# Fitting a nanobody to a helix and its flanking loops on a DsrE/DsrF-like protein

This site on a DsrE/DsrF-like family protein mixes nonpolar side chains with exposed backbone and a neighboring lysine and arginine. A binder has to cover the greasy parts while leaving the polar groups with partners or access to water. All structures and binding effects here are computed predictions, not experimental measurements.

Target sequence: MNDARTVILHASQNPHDVTRAVNSARHLHAAHPELDVRVIVNGSALDGLLASGAPSAPDGVRVQACAVGLGKRGADADALPRGVETVPGAITTIVEAELAGAVYVRI

Starting nanobody: QLQLVESGGGLVQAGGSLRLSCTASGSTDVMGWFRQGPGKEREFVAVINDSGGFIYYVDSVKGRFTISRDNAKNTLYLQMNSLKSEDTAVYYCAAVDEDSENEFDYWGKGTRVTVSS

Predicted complex (target, then binder):
């Protein structure tokens, strides 16, 4: 029985949600280092990754930005903070992860 | 509804090259390529925005594949070099609706690429 493997923390509504999600992810990883902790960012929260002072991806945490949303904003992939990855579409990524057993938390 | 038609698939030897095309029936925003190998889930390959200023590739194709587009022709391209057997798949063109910001909304029927050893 696989109890918990992937946890998604989803930041989508406000730029500030990214900081809150990354902070929560850091704490969650420290408390449960066996979890695959993913912060997934889309929508207006993407502006929080593109802003000055945006958080980098903590060690042991995956921070993943929606390529569709980045493309619509004309963002350069090099504008992302250190360690931030891209996923093709946030909603599809979340749904696929949940169908594979991920725990979902909306930030 | 936007129509996407892929072409350019075929059989090619490992180490070879192939260029895929996708013609859209109208103007498009963000476009991308996906692929589905035998017995596998469909996976992301590459994405490009309308201006070409944003491009992103899955790690397994970086340095080997080049996505590009010609907006005057409503055509998306994938130049595939240094092909490997693991690149064998049906390749799908996808596009994001002008009013969408989260998903690829339109999909072609795919073109098959087979890379022989």
């Amino acid at each position: 029985m696989n109890d918990a493997r992937t946890v998604i923390l989803h930041a989508s509504q406000n730029p500030h949600d990214v900081t809150r999600a990354v902070n929560s992810a850091r704490h969650l990883h420290a408390a449960h280092p066996e979890l695959d902790v993913r912060v997934i960012v889309n929508g207006s929260a993407l502006d929080g990754l593109l802003a000055s002072g945006a958080p980098s991806a903590p060690d042991g945490v995956r921070v993943q930005a929606c390529a569709v949303g980045l493309g619509k904003r004309g963002a350069d992939a090099d504008a992302l903070p250190r360690g931030v990855e891209t996923v093709p579409g946030a909603i599809t990524t979340i749904v696929e992860a949940e169908l594979a057993g991920a725990v979902y938390v909306r930030i | 509804q936007l129509q996407l038609v892929e072409s350019g698939g075929g059989l090619v030897q490992a180490g070879g090259s192939l260029r895929l095309s996708c013609t859209a029936s109208g103007s498009t925003d963000v476009m991308g390529w996906f692929r589905q190998g035998p017995g596998k889930e469909r996976e992301f390959v590459a994405v490009i925005n309308d201006s070409g200023g944003f491009i992103y590739y899955v790690d397994s194709v970086k340095g080997r594949f080049t996505i590009s587009r010609d907006n005057a022709k409503n055509t998306l391209y994938l130049q595939m070099n240094s092909l490997k057997s693991e690149d064998t798949a049906v390749y799908y063109c996808a596009a994001v609706d002008e009013d969408s910001e989260n998903e690829f909304d339109y999909w072609g029927k795919g073109t098959r690429v087979t890379v022989s050893s």

Numbering is sequential along each chain, with no antibody scheme applied. At the start, binder D29 and V30 in CDR1 meet target K72 and G71 on a short helix. In the CDR2 region, binder F54 lies across that helix and the stretch after it, while Y56 reaches target T86. CDR3 offers backbone hydrogen bonds to target K72 and side chains to target N42, V68, P88, I91 and T92. Each step modifies the running best and is compared with it.

## Step 1: F104M

Binding after F104M is predicted to be sharply reduced. Binder F104 rests against target V68 and P88, and with methionine the complex has no reliable modelled arrangement. A flexible chain may cover this nonpolar patch less well than a rigid ring. F104 stays.

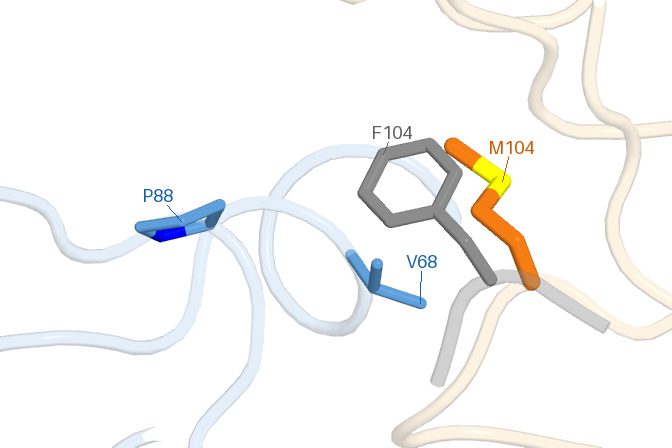
F104M beside target V68 and P88, with the old side chain gray, the new one orange and target residues blue. The close-ups each come from a single predicted structure, whose polar contacts are dashed; the description keeps to bonds found in a majority of the models.

## Step 2: S100H + D105S

After S100H + D105S, the predicted affinity is lower. Binder S100 hydrogen-bonds to target K72 through its backbone, while D105 has no consistent partner on the target. The variant cannot be placed with confidence, so the cause is unresolved, and both changes are dropped.

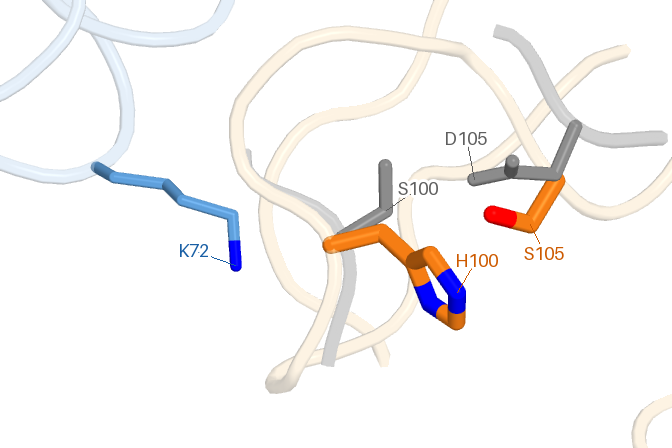
S100H + D105S with target K72.

## Step 3: G53S + N102D

Against the running best, the computed outcome for G53S + N102D is a gain. Binder D102 retains asparagine's hydrogen bond to target N42 and now leans on N42 instead of I91. Binder S53 only grazes target G74 to D76, and V30 adds contact with target K72. An acid may suit this site's basic character, but neither change is tested alone. Both carry forward.

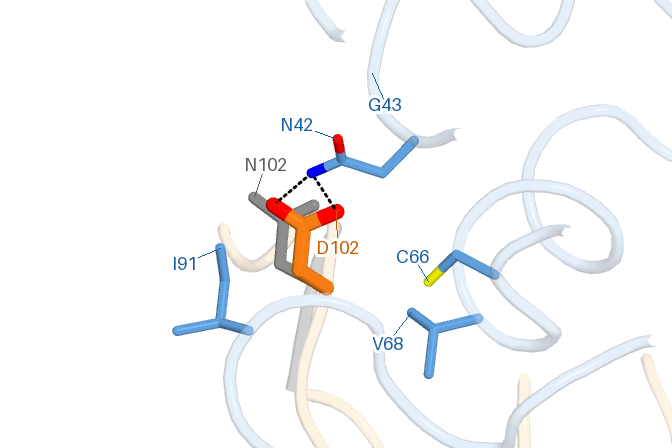
N102D among target N42, G43, C66, V68 and I91.

## Step 4: N49S + F54Y + D102S

Modelled binding after N49S + F54Y + D102S is greatly reduced. Binder S49 loses the hydrogen bond to the target G71 backbone, and S102 loses the one to target N42. Y54 gains a bond to target T86 but leaves G71. The new bond plausibly fails to repay those losses, and the set is discarded.

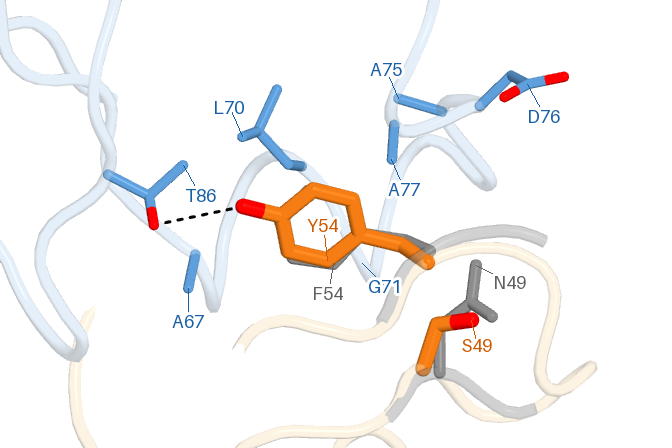
F54Y and N49S near target A67, L70, G71, A75, A77 and T86.

## Step 5: E101G

After E101G, the expected affinity is lower. Binder E101 gives up a salt bridge to target R73, and glycine bonds to target K72 through its backbone instead. Meanwhile K72 loses its salt bridge with binder D29 and its backbone partners, binder D97 and E98. Glycine's flexibility may let CDR3 rearrange, so E101 stays.

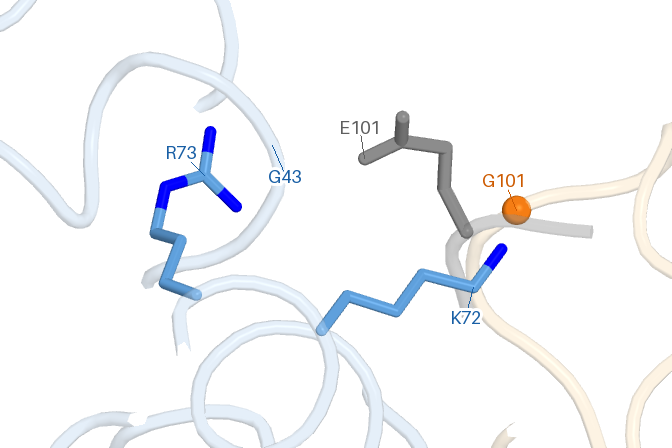
E101G with target G43, K72 and R73.

## Step 6: D97Q

The predicted outcome for D97Q, relative to the running best, is a wash. The backbone bond from binder position 97 to target K72 fades, as does binder V30's contact with that lysine. Those contacts seem dispensable here, but with no advantage the change is not adopted.

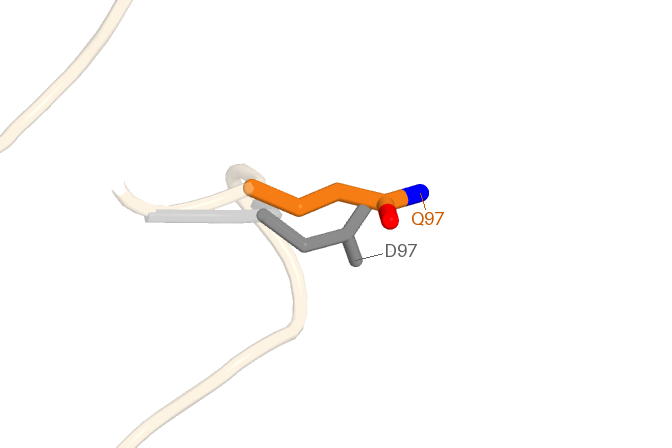
D97Q, with no target residue close enough to be drawn.

## Step 7: Y56D

Binding after Y56D is predicted to improve. In the running best, binder Y56 simply rests on T86 in a target strand, whereas aspartate hydrogen-bonds to it. Binder D102 also gains a backbone-to-backbone bond with target A90. A short polar group may fit this strand better and let the binder settle. D56 carries forward.

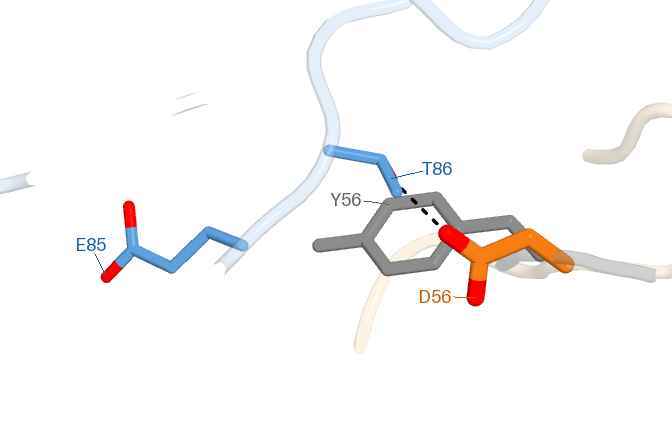
Y56D beside target E85 and T86.

## Step 8: V96E

After V96E, the computed affinity is lower. Glutamate preserves valine's contacts with target V68 and K72 and adds a salt bridge to K72. However, binder D29 loses its own bridge and D97 its backbone bond. The new acid probably competes for a lysine that already has partners. V96 stays.

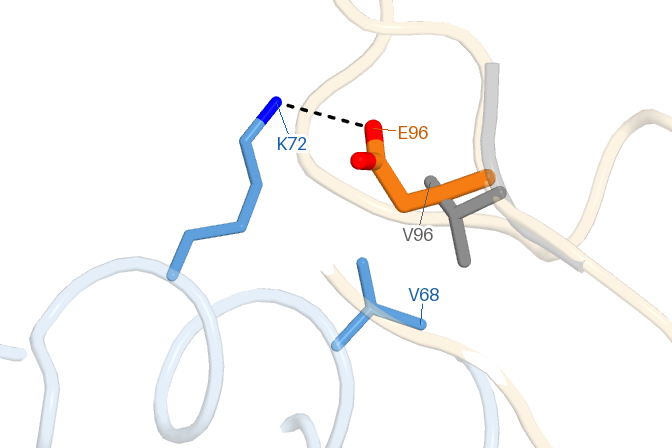
V96E with target V68 and K72.

## Step 9: S100D + E101G

Compared with the running best, S100D + E101G is a predicted loss. Binder G101 takes up a backbone bond to target K72 while positions 98 and 100 lose theirs, and binder D102 lets go of target N42. The resemblance to step 5 casts suspicion on glycine, without isolating it. Neither change is kept.

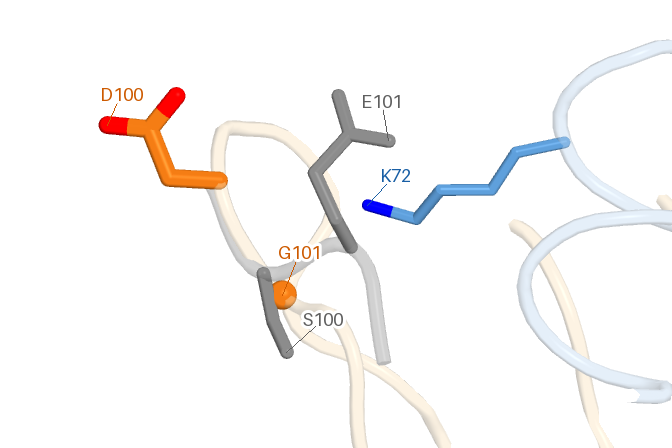
E101G and S100D near target K72, with the old binder laid onto the new pose.

## Step 10: V30L + N49S + E98S

Predicted binding after V30L + N49S + E98S falls steeply. Binder residue 30 shifts from target G71 and K72 to V68, S49 has no lasting target contact, and F54 slides from target G71 and A75 toward T86. Binder S98 keeps the backbone bond to K72. The combination appears to unseat the binder around G71 and is rejected.

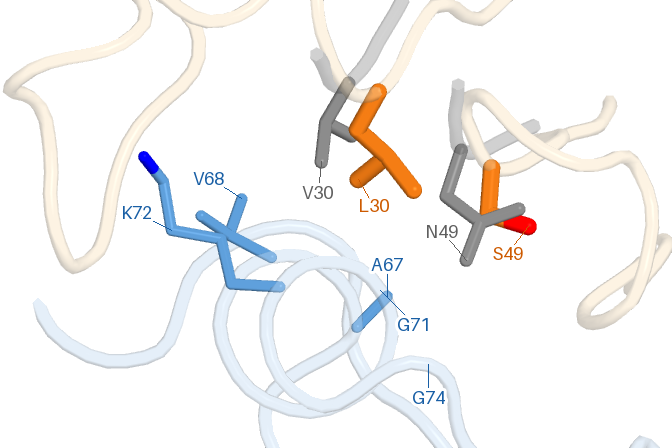
V30L and N49S with target A67, V68, G71, K72 and G74.

## Step 11: D29Q + F54L + V96Y

After D29Q + F54L + V96Y, the modelled affinity is far lower. The changes remove the charge paired with target K72, shrink the ring covering target A67, L70 and G71, and add bulk beside target V68. Any of these could hurt, and no dependable structure emerges to separate them. None is kept.

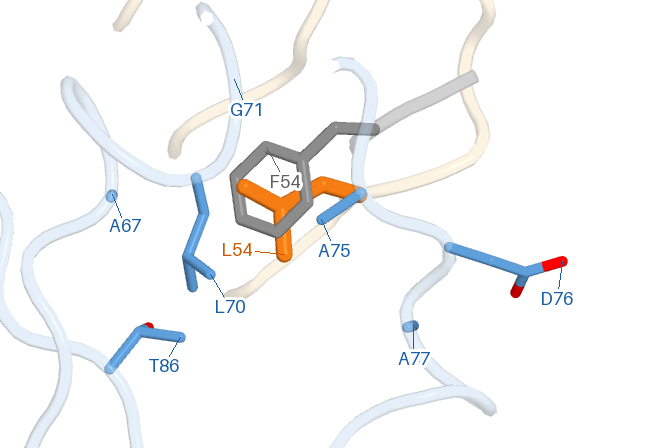
F54L with target A67, L70, G71, A75, A77 and T86.

## Step 12: V30D + E101W + E103I

The computed outcome for V30D + E101W + E103I is a large loss against the running best. Aspartate puts charge where valine meets target G71 and K72, tryptophan adds bulk near the helix, and isoleucine cannot reproduce glutamate's hydrogen bond to target T92. These are only candidate causes, since the variant's placement is uncertain. The running best stands.

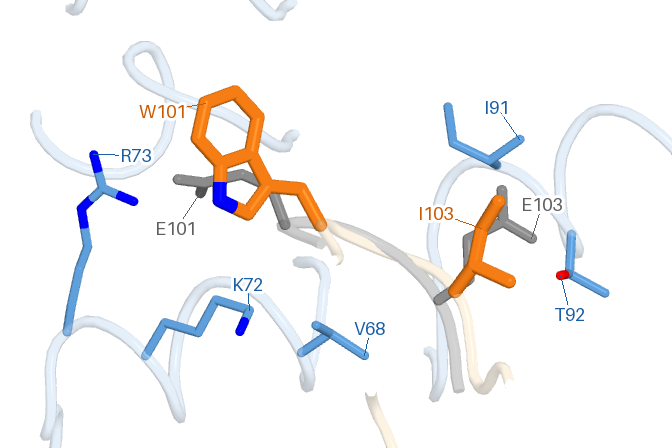
E103I and E101W with target V68, K72, R73, I91 and T92.

## Step 13: V30I + S53G

Binding after V30I + S53G is expected to weaken. Binder I30 additionally reaches target V68, but binder D29 and V96 lose close packing with target K72. S53, which by now hydrogen-bonds to the target G74 backbone, loses that bond on becoming glycine. Either effect could outweigh the added contact, and the pair is dropped.

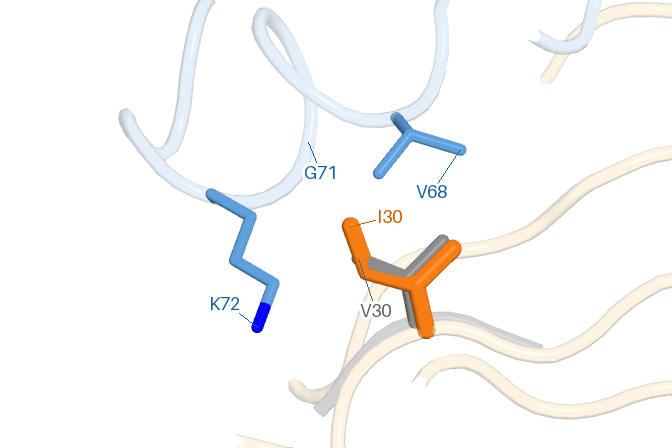
V30I against target V68, G71 and K72.

## Step 14: S100T + D102Y + F104I

After S100T + D102Y + F104I, the predicted affinity is much lower. The original residues link CDR3 to target K72, N42, A90, I91, V68 and P88, and the variant yields no trustworthy bound structure. Crowding at binder position 102 and loss of the ring at 104 are plausible causes. All are discarded.

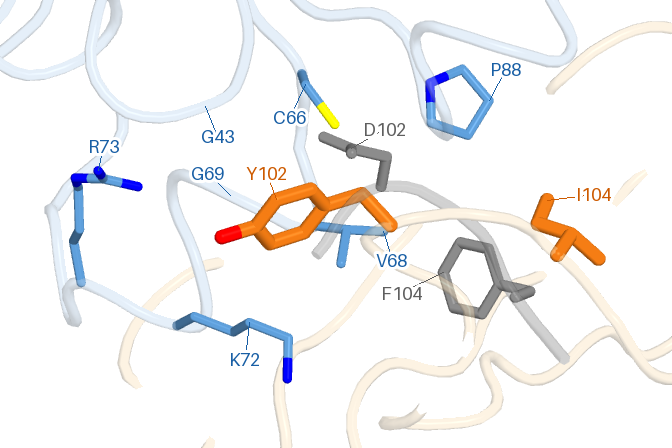
D102Y and F104I near target C66, V68, K72, R73 and P88.

## Step 15: S53G + D102N

Set against the running best, S53G + D102N is a modelled loss. This reversal of step 3 preserves the hydrogen bond to target N42 but removes those to the backbone of target G74 and A90. That supports binder S53 and D102 as a pair, and both remain.

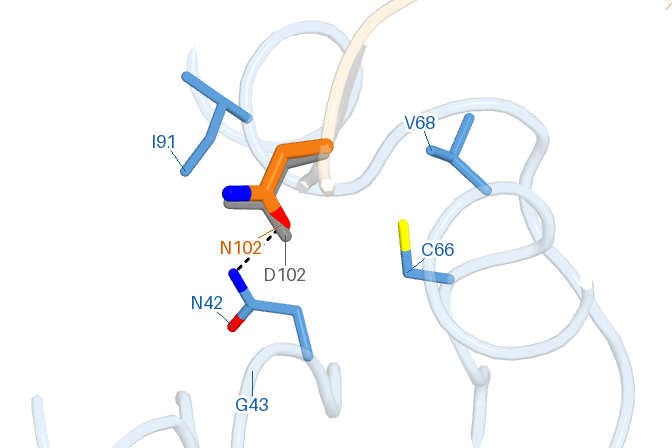
D102N among target N42, G43, C66, V68 and I91.

## Step 16: F54W + E98F

Computed binding after F54W + E98F is strongly reduced. Binder W54 trades target A77 for D76 and bonds to the A75 backbone, while F98 maintains the backbone bond to target K72. Elsewhere, binder V96 loses K72, and D102 loses its packing with target N42 and its bond to A90. The larger rings may shift the wider interface, and neither is kept.

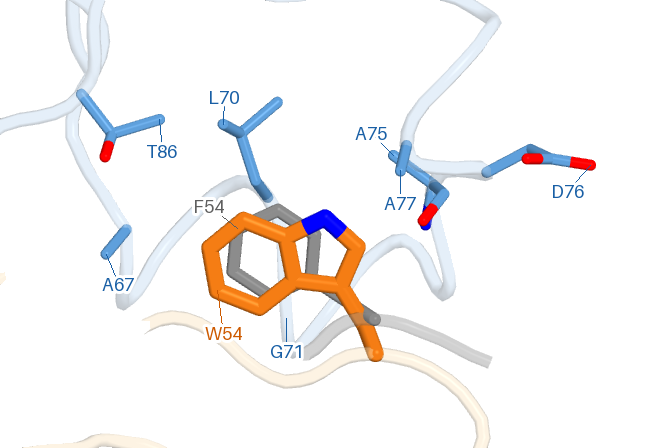
F54W with target A67, L70, G71, A75, D76 and A77.

## Step 17: D56Y + S100D + E103S

After D56Y + S100D + E103S, the expected affinity is lower. Tyrosine forfeits the hydrogen bond to target T86, and binder S103 loses the bond to target T92 and only brushes I91. Binder D100 retains the backbone bond to K72. Undoing step 7 probably contributes, as may uncovering I91. The set is dropped.

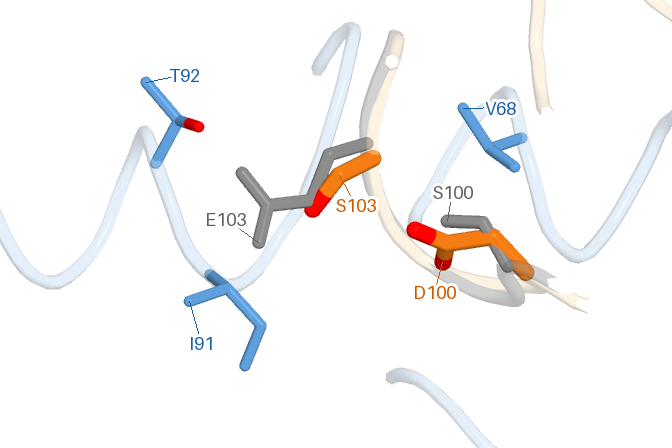
E103S and S100D with target V68, I91 and T92.

## Step 18: N49S + S100D + E103F

The predicted outcome for N49S + S100D + E103F, against the running best, is a gain. Binder F103 lies on target I91 without bonding to T92, S49 touches target G71 without its hydrogen bond, and D100 holds the backbone bond to target K72. Binder F54 gains a backbone-to-backbone bond with target A75, and E101 settles against K72. Packing is lost between binder F34, V96 and D102 and target P88, K72 and N42, respectively.

A ring may cover I91 more cheaply than glutamate, which must shed water, but no variant isolates it. N49S and S100D both appear in earlier losing sets, a reminder that a set's result need not describe each member. All three changes carry forward.

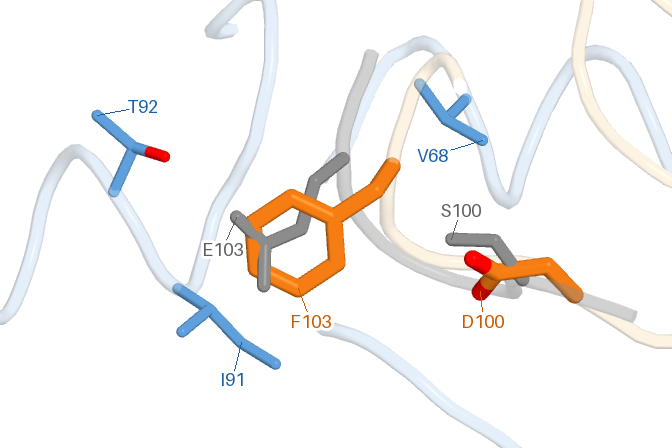
E103F and S100D with target V68, I91 and T92.

## The resulting nanobody

The best design overall carries N49S + G53S + Y56D + S100D + N102D + E103F. It is predicted to bind far better than the start, with a confidently modelled interface.

Final sequence: QLQLVESGGGLVQAGGSLRLSCTASGSTDVMGWFRQGPGKEREFVAVISDSGSFIDYVDSVKGRFTISRDNAKNTLYLQMNSLKSEDTAVYYCAAVDEDDEDFFDYWGKGTRVTVSS

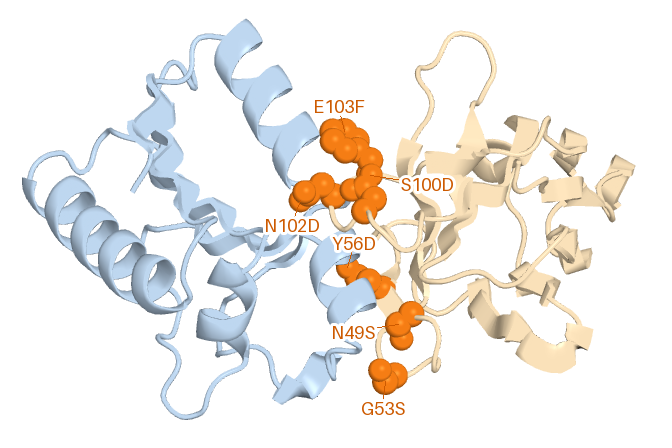
The whole final complex, with the target pale blue, the binder pale orange and side chains that differ from the start as orange spheres.

## What this target wants

The predictions favor nonpolar side chains of closely matched size: binder F54 over target A67, L70, G71, A75 and A77, V30 at target G71 and K72, and V96 and F104 on target V68. Binder F103 on target I91 fits this picture, though its support comes from a combination.

Around them, the models prefer short polar groups, with binder S53 bonding to target G74, D56 to T86 and D102 to N42. Target K72 is served by the charge of binder D29 and the CDR3 backbone at 97, 98 and 100, while binder E101 pairs with target R73.

The predictions argue directly against methionine at binder position 104, glycine at 101 and a competing glutamate at 96. Every set replacing V30 or F54 also fares worse, although those changes are never tested alone. Above all, avoid adding a local contact at the expense of those already surrounding target G71 and K72.